# Reshaping a nanobody against ribosomal protein uL24

The starting design was a 125-residue nanobody, modelled with its CDR2 and CDR3 loops against strands and loops of large ribosomal subunit protein uL24 from Bacteroidota. The target sequence may cover just one domain.

Target: MKKLILKKGDTVKVISGESRGQEGKIISIDTKKNRVIVEGVNLISKSEKPSAKNTNGGITKKEGSIHISNLMFVEGGKTVRLGRRTDEKTGKTERYSKKTKEAVK

Starting nanobody: QVQLVESGGGSVQAGGSLRLSCAASGNISSFFALGWFRQGPGKEREGVASIRLRIDLTYYTDSVKGRFTISQDNAKNTIYLQMNSLKPEDTAMYFCAGAKEYTPYELRLEEYDYWGRGTQVTVSS

In silico complex, binder last:
């Protein structure tokens, strides 16, 4: 299974679909489905039924998941494409901006 | 280590109001969510209200909607629960709780790892 280039904590922008133009921080990643939860983005109304352990039935707003193909990394308020490379000194893989060629965190 | 400390509990007659406070010893913005839970006599602990701190979304159990309001004051590292139109059924120990990680279930007690000691609210008829 390939690791996703996007990570929890990344700021991303939605580039297609119903939430296009919205930005936020990734707060959850589903690597099996290649989907993420972006805080404050793609808010949907969800109906919950009451239960013995959860008396909070009704309609609430929650972030819906977004497929990574609809997202781009944001650095300095601008979307950028990311690449991967191996740092020869540490042997570790790092992410970098394809525009600036500098590492991103 | 972050600590949560409740205050503002007390006794009030039905129809009255109280405001609870929960102060954090650290920066409350480090929490994903903070909330209020309560446990009445002989009952299981239940969610009352919670707030998503970064995006200021609030969630309420049905029995308190329209009567209770949760809010935050980041400058004071504090959240509040304004309780209006109190009923004897609201009598409970009220607990402040915090979650540091994402949860899609904002009023489930299992999602909260940080807990205060509680403050008693008693509503007499």
């Amino acid at each position: 299974m390939k690791k996703l280039i996007l990570k929890k904590g990344d700021t991303v922008k939605v580039i297609s679909g119903e939430s296009r133009g919205q930005e936020g921080k990734i707060i959850s990643i589903d690597t099996k489905k290649n989907r993420v939860i972006v805080e404050g983005v793609n808010l949907i109304s969800k109906s919950e039924k009451p239960s013995a352990k959860n008396t909070n039935g009704g309609i609430t707003k929650k972030e819906g998941s977004i497929h990574i193909s609809n997202l781009m990394f944001v650095e300095g308020g601008k979307t950028v494409r990311l690449g991967r490379r191996t740092d020869e000194k540490t042997g570790k893989t790092e992410r970098y901006s394809k525009k600036t060629k500098e590492a991103v965190k | 280590q972050v600590q949560l400390v409740e205050s503002g509990g007390g006794s009030v007659q039905a129809g009255g109001s109280l405001r609870l406070s929960c102060a954090a010893s650290g920066n409350i913005s480090s929490f994903f969510a903070l909330g209020w839970f309560r446990q009445g006599p002989g009952k299981e602990r239940e969610g009352v209200a919670s707030i998503r701190l970064r995006i200021d979304l609030t969630y309420y159990t049905d029995s308190v909607k329209g009567r209770f309001t949760i809010s935050q004051d980041n400058a004071k590292n504090t959240i509040y629960l304004q309780m209006n139109s109190l009923k004897p059924e609201d009598t409970a120990m009220y607990f402040c709780a915090g979650a540091k990680e994402y949860t899609p279930y904002e009023l489930r007690l299992e999602e909260y790892d940080y807990w205060g000691r509680g403050t008693q609210v008693t509503v007499s008829s």

All structures and binding effects described here were computed, not measured. Numbering runs sequentially along each chain instead of following an antibody scheme.

In CDR2, R52 formed salt bridges with target E39 and E63, while R54 also paired with E39 but lay near the target's similarly charged K25. Binder I55 rested against target E39 and G40, and binder Y59 against target T60. CDR3 placed Y102 on target I27, S28 and I37, with CDR1's F32 also touching I27. The CDR3 acids E101 and E110 reached target K8 and K53.

At each step, a script made replacements in the nanobody, and the variant was compared with the running best.

## 1. Positions 101 and 110

With E to K at position 101 and E to M at position 110, predicted binding was weaker. Both CDR3 glutamates had paired with target lysines, K8 and K53 respectively. Lysine reversed one charge and methionine erased the other, plausibly costing that attraction. The variant could not be placed reliably.

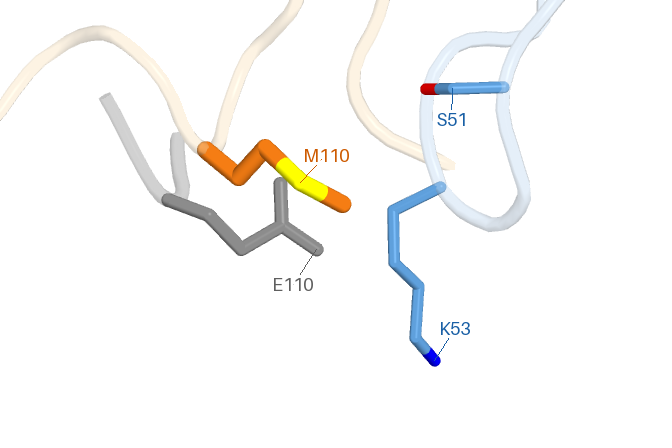
E to M at position 110 near target S51 and K53, with the old side chain gray, the new one orange and target residues blue. In every panel, a dashed line is a polar contact in that particular model; a bond that most other predictions lack is treated as absent in the text.

## 2. Positions 52 and 110

R to E at position 52 and E to D at position 110 came out behind in the prediction. Binder R52 had bridged target E39 and E63, where another acid would probably be unwelcome. Aspartate kept the charge that had attracted target K53 but shortened its reach. No dependable binding geometry emerged.

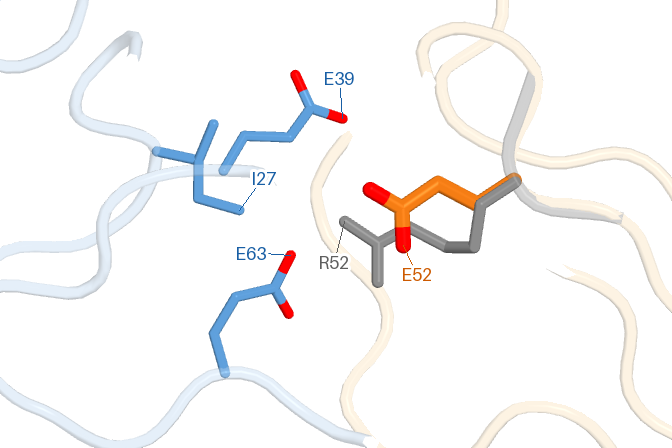
R to E at position 52, overlaid on the earlier pose beside target I27, E39 and E63.

## 3. Positions 55 and 106

Predicted affinity decreased after I to N at position 55 and E to Q at position 106. Binder I55 had nestled against target E39 and G40, whereas E106 only grazed target K62. Polar asparagine may have been a poor substitute for that nonpolar packing, though the variant's placement was uncertain.

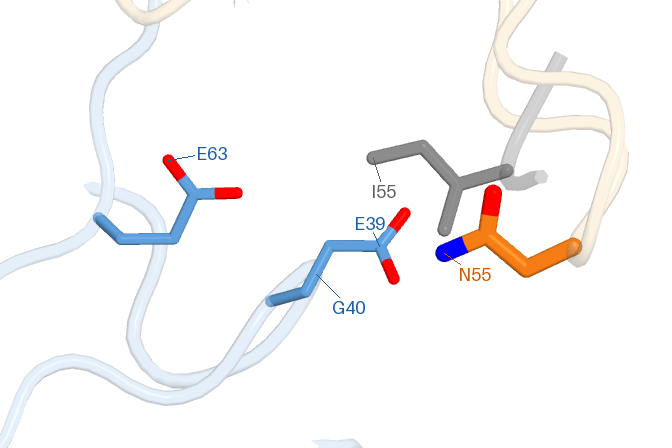
I to N at position 55, with target E39, G40 and E63.

## 4. Positions 52 and 110 revisited

Combining R to A at position 52 with E to D at position 110 made predicted binding much weaker. Alanine could not supply the salt bridges to target E39 and E63, and no convincing pose appeared. Only position 52 differed from step 2, yet alanine fared worse than glutamate. Charge repulsion alone therefore seemed insufficient, and side-chain size may also have mattered.

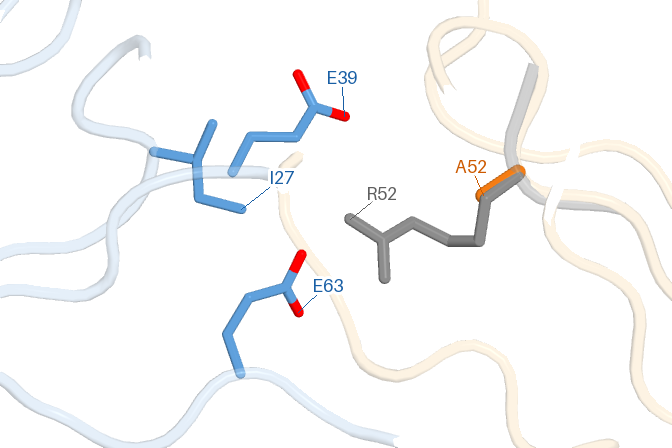
R to A at position 52, overlaid on the earlier pose with target I27, E39 and E63.

## 5. Positions 53 and 101

L to I at position 53 and E to D at position 101 came out far ahead in the prediction. Neither leucine nor isoleucine at CDR2 position 53 touched the target consistently. The shorter D101 only brushed target K8, giving up the salt bridge, and binder F32 stopped packing against target I27. These contacts did not explain the gain, and neither replacement could be credited alone. Both were carried forward in the new running best.

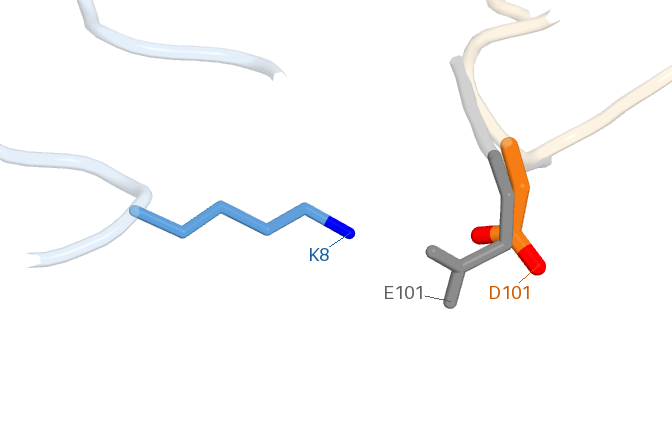
E to D at position 101, beside target K8.

## 6. Positions 32 and 52

The variant with F to G at position 32 and R to L at position 52 was far inferior by the score. Binder F32 had been only skimming target I27 and E39, but R52 still bridged target E39 and E63. Leucine offered those acids no charge, and glycine may have loosened CDR1. The pose was unresolved.

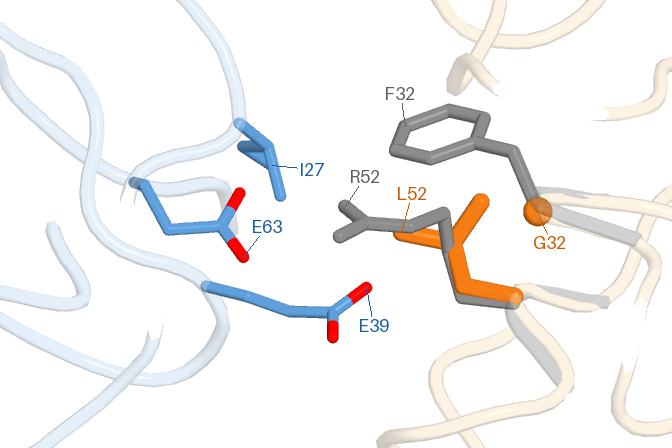
R to L at position 52 and F to G at position 32, overlaid on the earlier pose with target I27, E39 and E63.

## 7. Positions 102 and 110

Y to N at position 102 and E to Y at position 110 sharply decreased predicted affinity. Binder Y102 had covered target I27, S28 and I37, where the smaller asparagine kept no lasting contact. Position 110, disengaged in the running best, now leaned on target K53, and binder F32 returned to target I27. Those additions apparently could not replace the ring on a largely hydrophobic patch.

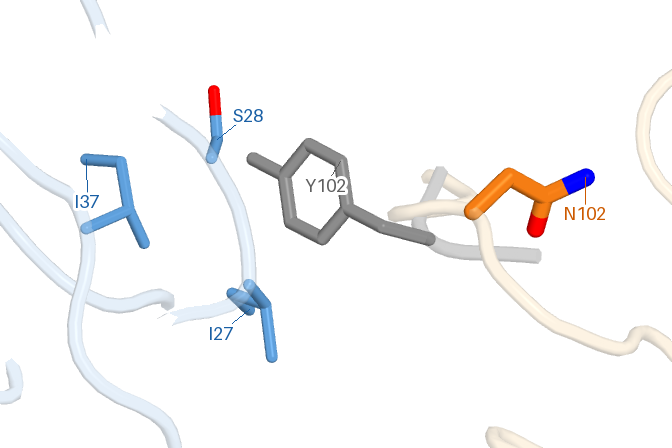
Y to N at position 102, with target I27, S28 and I37.

## 8. Positions 52 and 57

Predicted binding was much weaker with R to E at position 52 and L to M at position 57. The first again reversed the charge facing target E39 and E63. The second exchanged a CDR2 leucine resting on target K61 for a more flexible chain. With no trustworthy pose, losing the arginine was the likelier explanation, consistent with earlier steps.

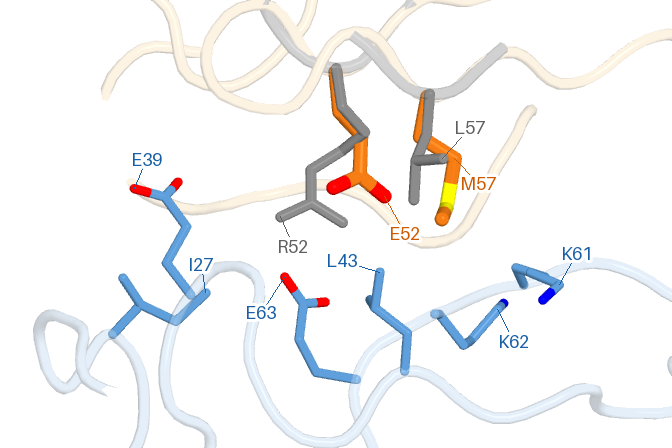
R to E at position 52 and L to M at position 57, overlaid on the earlier pose with target I27, E39, L43, K61, K62 and E63.

## 9. Positions 54 and 110

R to N at position 54 and E to W at position 110 fell behind in the prediction. Binder R54 had both lain against target E39 and paired with its charge, but the short, neutral asparagine hardly reached it. Position 110 had no stable contact before or after, pointing to the lost arginine as the probable cost.

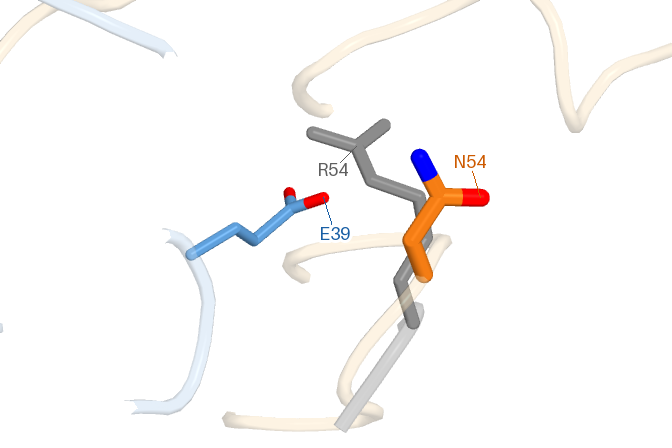
R to N at position 54, beside target E39.

## 10. Positions 59 and 110

After Y to G at position 59 and E to L at position 110, predicted affinity decreased. CDR2's Y59 had packed against target T60 and hydrogen-bonded to the backbone of target K61. Glycine kept neither interaction, position 110 stayed disengaged, and the nanobody shifted, suggesting that tyrosine helped seat it on this strand.

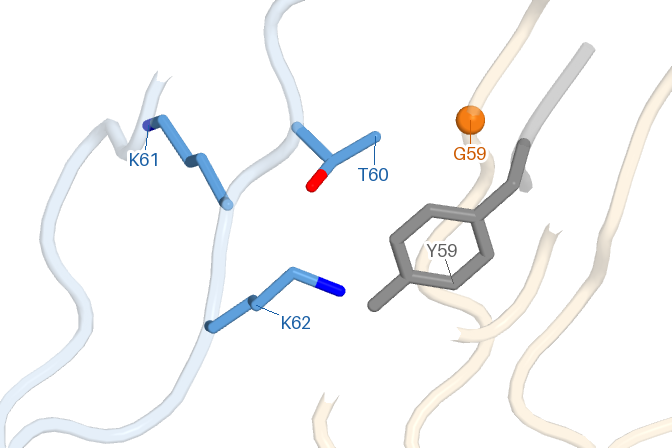
Y to G at position 59, with target T60, K61 and K62.

## 11. Positions 59 and 107

Y to R at position 59 with L to F at position 107 gave weaker predicted binding. Binder R59 still touched target T60, and gained a salt bridge to target E48 and a hydrogen bond to the target's N56 backbone. However, it lost the bond to target K61 and approached positively charged target K62, which may have offset those gains. Binder F107 rested on target N56 as leucine had.

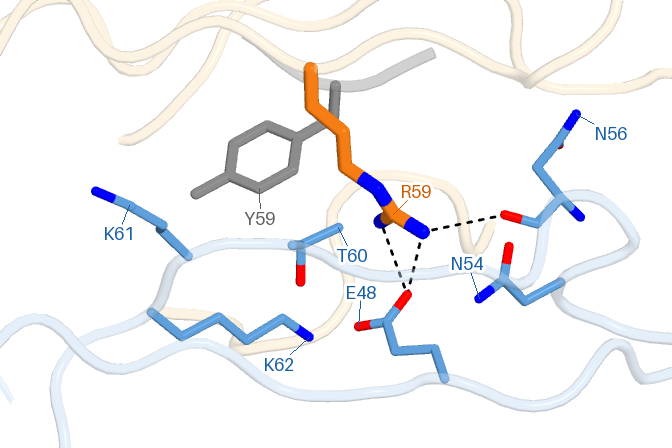
Y to R at position 59, among target E48, N54, N56, T60, K61 and K62.

## 12. Positions 99 and 108

A to I at position 99 and R to Y at position 108 came out far behind in the prediction. In CDR3, R108 had only grazed target N54, whereas Y108 lay against target K53 and N54 and hydrogen-bonded to the latter's backbone. Binder T61 gained a hydrogen bond to target N56, but binder E106 lost the salt bridge it had by then formed with target K62. Position 99 made no persistent contact either way, so its added bulk may have disturbed the loop internally.

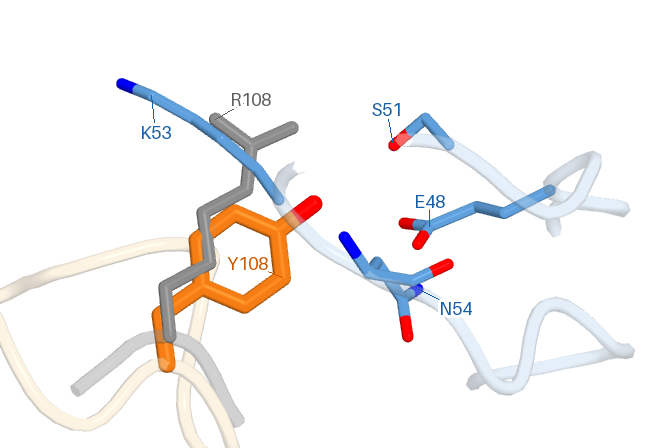
R to Y at position 108, with target E48, S51, K53 and N54.

## 13. Positions 57 and 59

Predicted affinity dropped steeply with L to F at position 57 and Y to F at position 59. The original residues had lined target K61 and T60 respectively. One replacement added bulk and the other removed a hydroxyl. Either might have upset the fit, but the pose was too uncertain to tell.

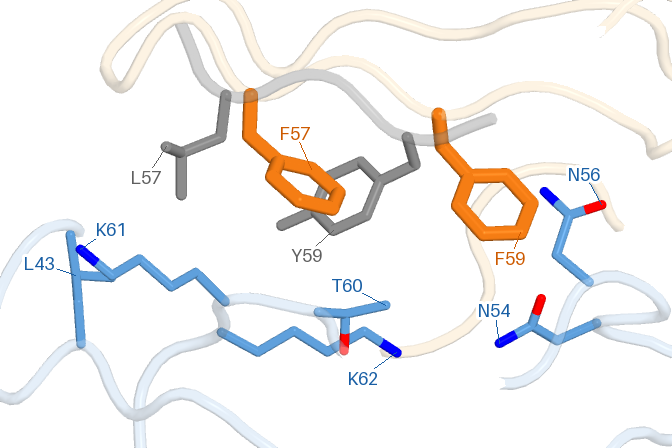
L to F at position 57 and Y to F at position 59, with target L43, N54, N56, T60, K61 and K62.

## 14. Positions 59 and 102

Y to E at position 59 and Y to R at position 102 proved far inferior by the score. Binder E59 preserved the packing on target T60 and the bond to the target's K61 backbone, adding a hydrogen bond to T60. Binder R102 touched target I27 and I37 but lost S28, and the pose moved. Flexible, charged chains seemingly fitted these surfaces less well than rings.

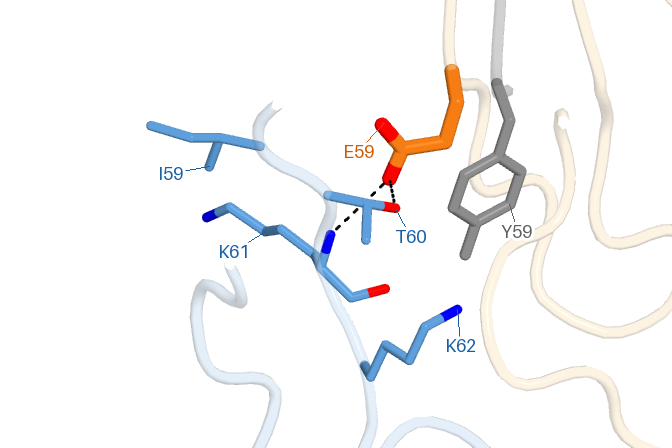
Y to E at position 59, with target I59, T60, K61 and K62.

## 15. Positions 54 and 106

With R to I at position 54 and E to Q at position 106, predicted binding became much weaker and no reliable pose remained. Binder R54 had paired with target E39, and binder E106 with target K62. Neutralizing both removed complementary charges from CDR2 and CDR3 at once, a plausible cause.

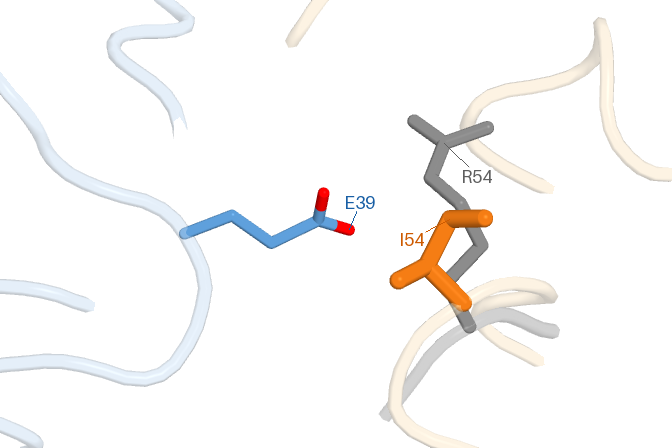
R to I at position 54, beside target E39.

## 16. Positions 32 and 55

F to L at position 32 and I to S at position 55 greatly decreased predicted affinity. Binder F32 had been peripheral, while I55 sat against target E39 and G40. As in step 3, a small polar residue at 55 accompanied an unsettled pose, hinting that the site needed nonpolar bulk.

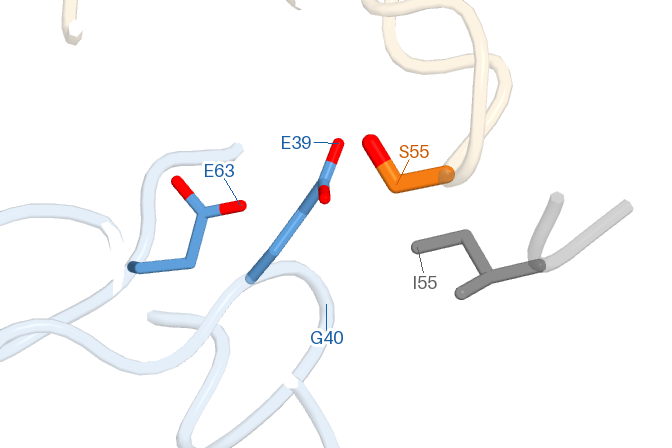
I to S at position 55, with target E39, G40 and E63.

## 17. Positions 57 and 110

The prediction put L to Q at position 57 with E to D at position 110 far behind. Glutamine kept leucine's contact with target K61, added target T60 and hydrogen-bonded to the K61 backbone, while position 110 remained unengaged. But the nanobody moved, and its I55 left target G40. The new bond may have come at the expense of the wider fit.

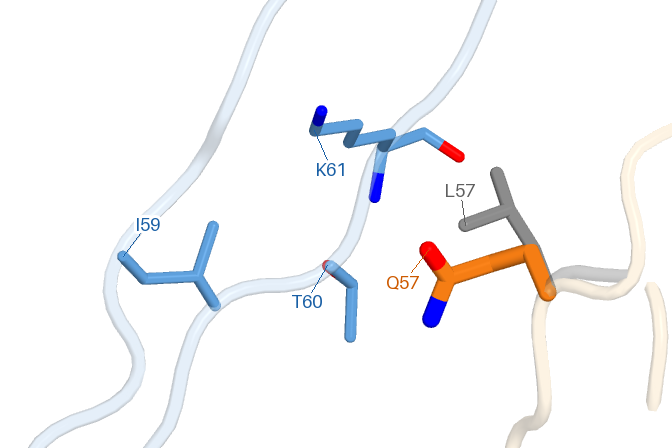
L to Q at position 57 beside target I59, T60 and K61, with the old binder overlaid on the new pose.

## 18. Positions 55 and 104

I to Y at position 55 and P to D at position 104 left predicted binding much weaker, without a credible pose. Tyrosine may have been too large for isoleucine's place against target E39 and G40. CDR3's P104 had hydrogen-bonded through its backbone to target K62, and losing proline's rigidity could have disturbed that geometry.

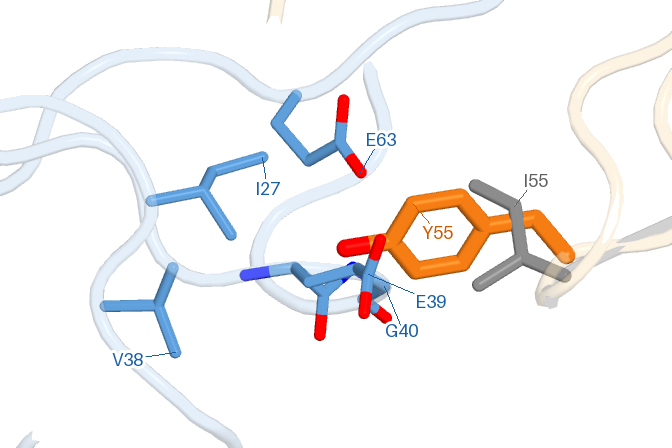
I to Y at position 55, overlaid on the earlier pose with target I27, V38, E39, G40 and E63.

## 19. Positions 108 and 113

Predicted affinity increased with R to Y at position 108 and D to A at position 113. Where arginine had only brushed target N54, tyrosine settled against target A52 and K53. A neutral ring could suit alanine's methyl group and lysine's hydrocarbon stem. CDR3 position 113 had no regular contact in either form. Since Y108 also appeared in step 12, its partner replacement evidently mattered, and tyrosine alone could not be credited. Both replacements were kept.

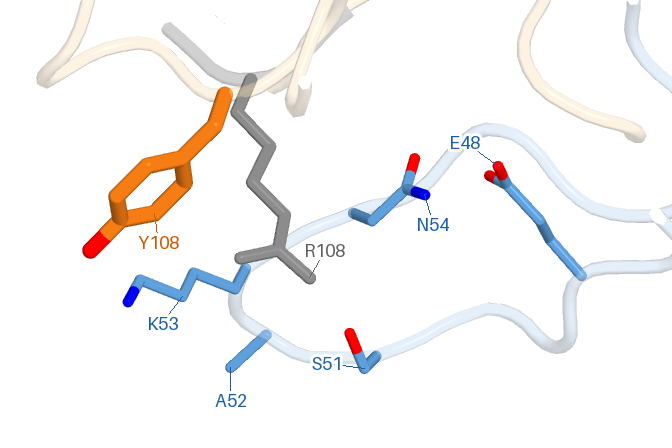
R to Y at position 108, with target E48, S51, A52, K53 and N54.

## What the predictions favor

The best design overall carried L to I at position 53, E to D at position 101, R to Y at position 108 and D to A at position 113. It came out far ahead of the start in the prediction, with a moderately confident interface.

Final nanobody: QVQLVESGGGSVQAGGSLRLSCAASGNISSFFALGWFRQGPGKEREGVASIRIRIDLTYYTDSVKGRFTISQDNAKNTIYLQMNSLKPEDTAMYFCAGAKDYTPYELYLEEYAYWGRGTQVTVSS

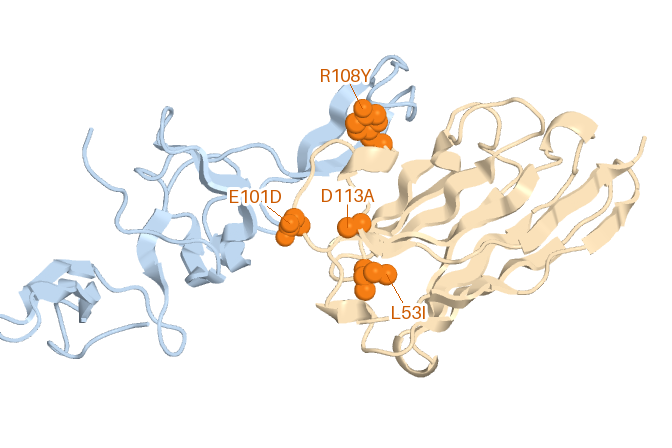
The final complex, with the target pale blue, the binder pale orange and side chains that differ from the start as orange spheres.

Because replacements came in pairs, preferences at single positions remain inferences. In CDR2, the predictions favor long, positive side chains at 52 and 54, which finished paired with target E63 and E39 respectively. They favor medium-sized hydrophobic residues at 55, against target E39 and G40, and at 57, against target K61, plus tyrosine at 59 along target T60 and K61.

In CDR3, they favor an aromatic ring at 102 over target I27, S28 and I37, with proline at 104 and an acid at 106 engaging target K62. Binder Y105, L107 and Y108 supplied packing along the target loop at A52, K53 and N56. Binder framework residues T61, D62 and K65 met that loop at T55 and G57, though they were never varied.

The predictions argue against removing the CDR2 arginines, putting small polar or oversized residues at 55, giving up the tyrosines at 59 and 102, or crowding position 99. Extra hydrogen bonds and salt bridges are no guarantee of stronger predicted binding, especially when they displace existing contacts.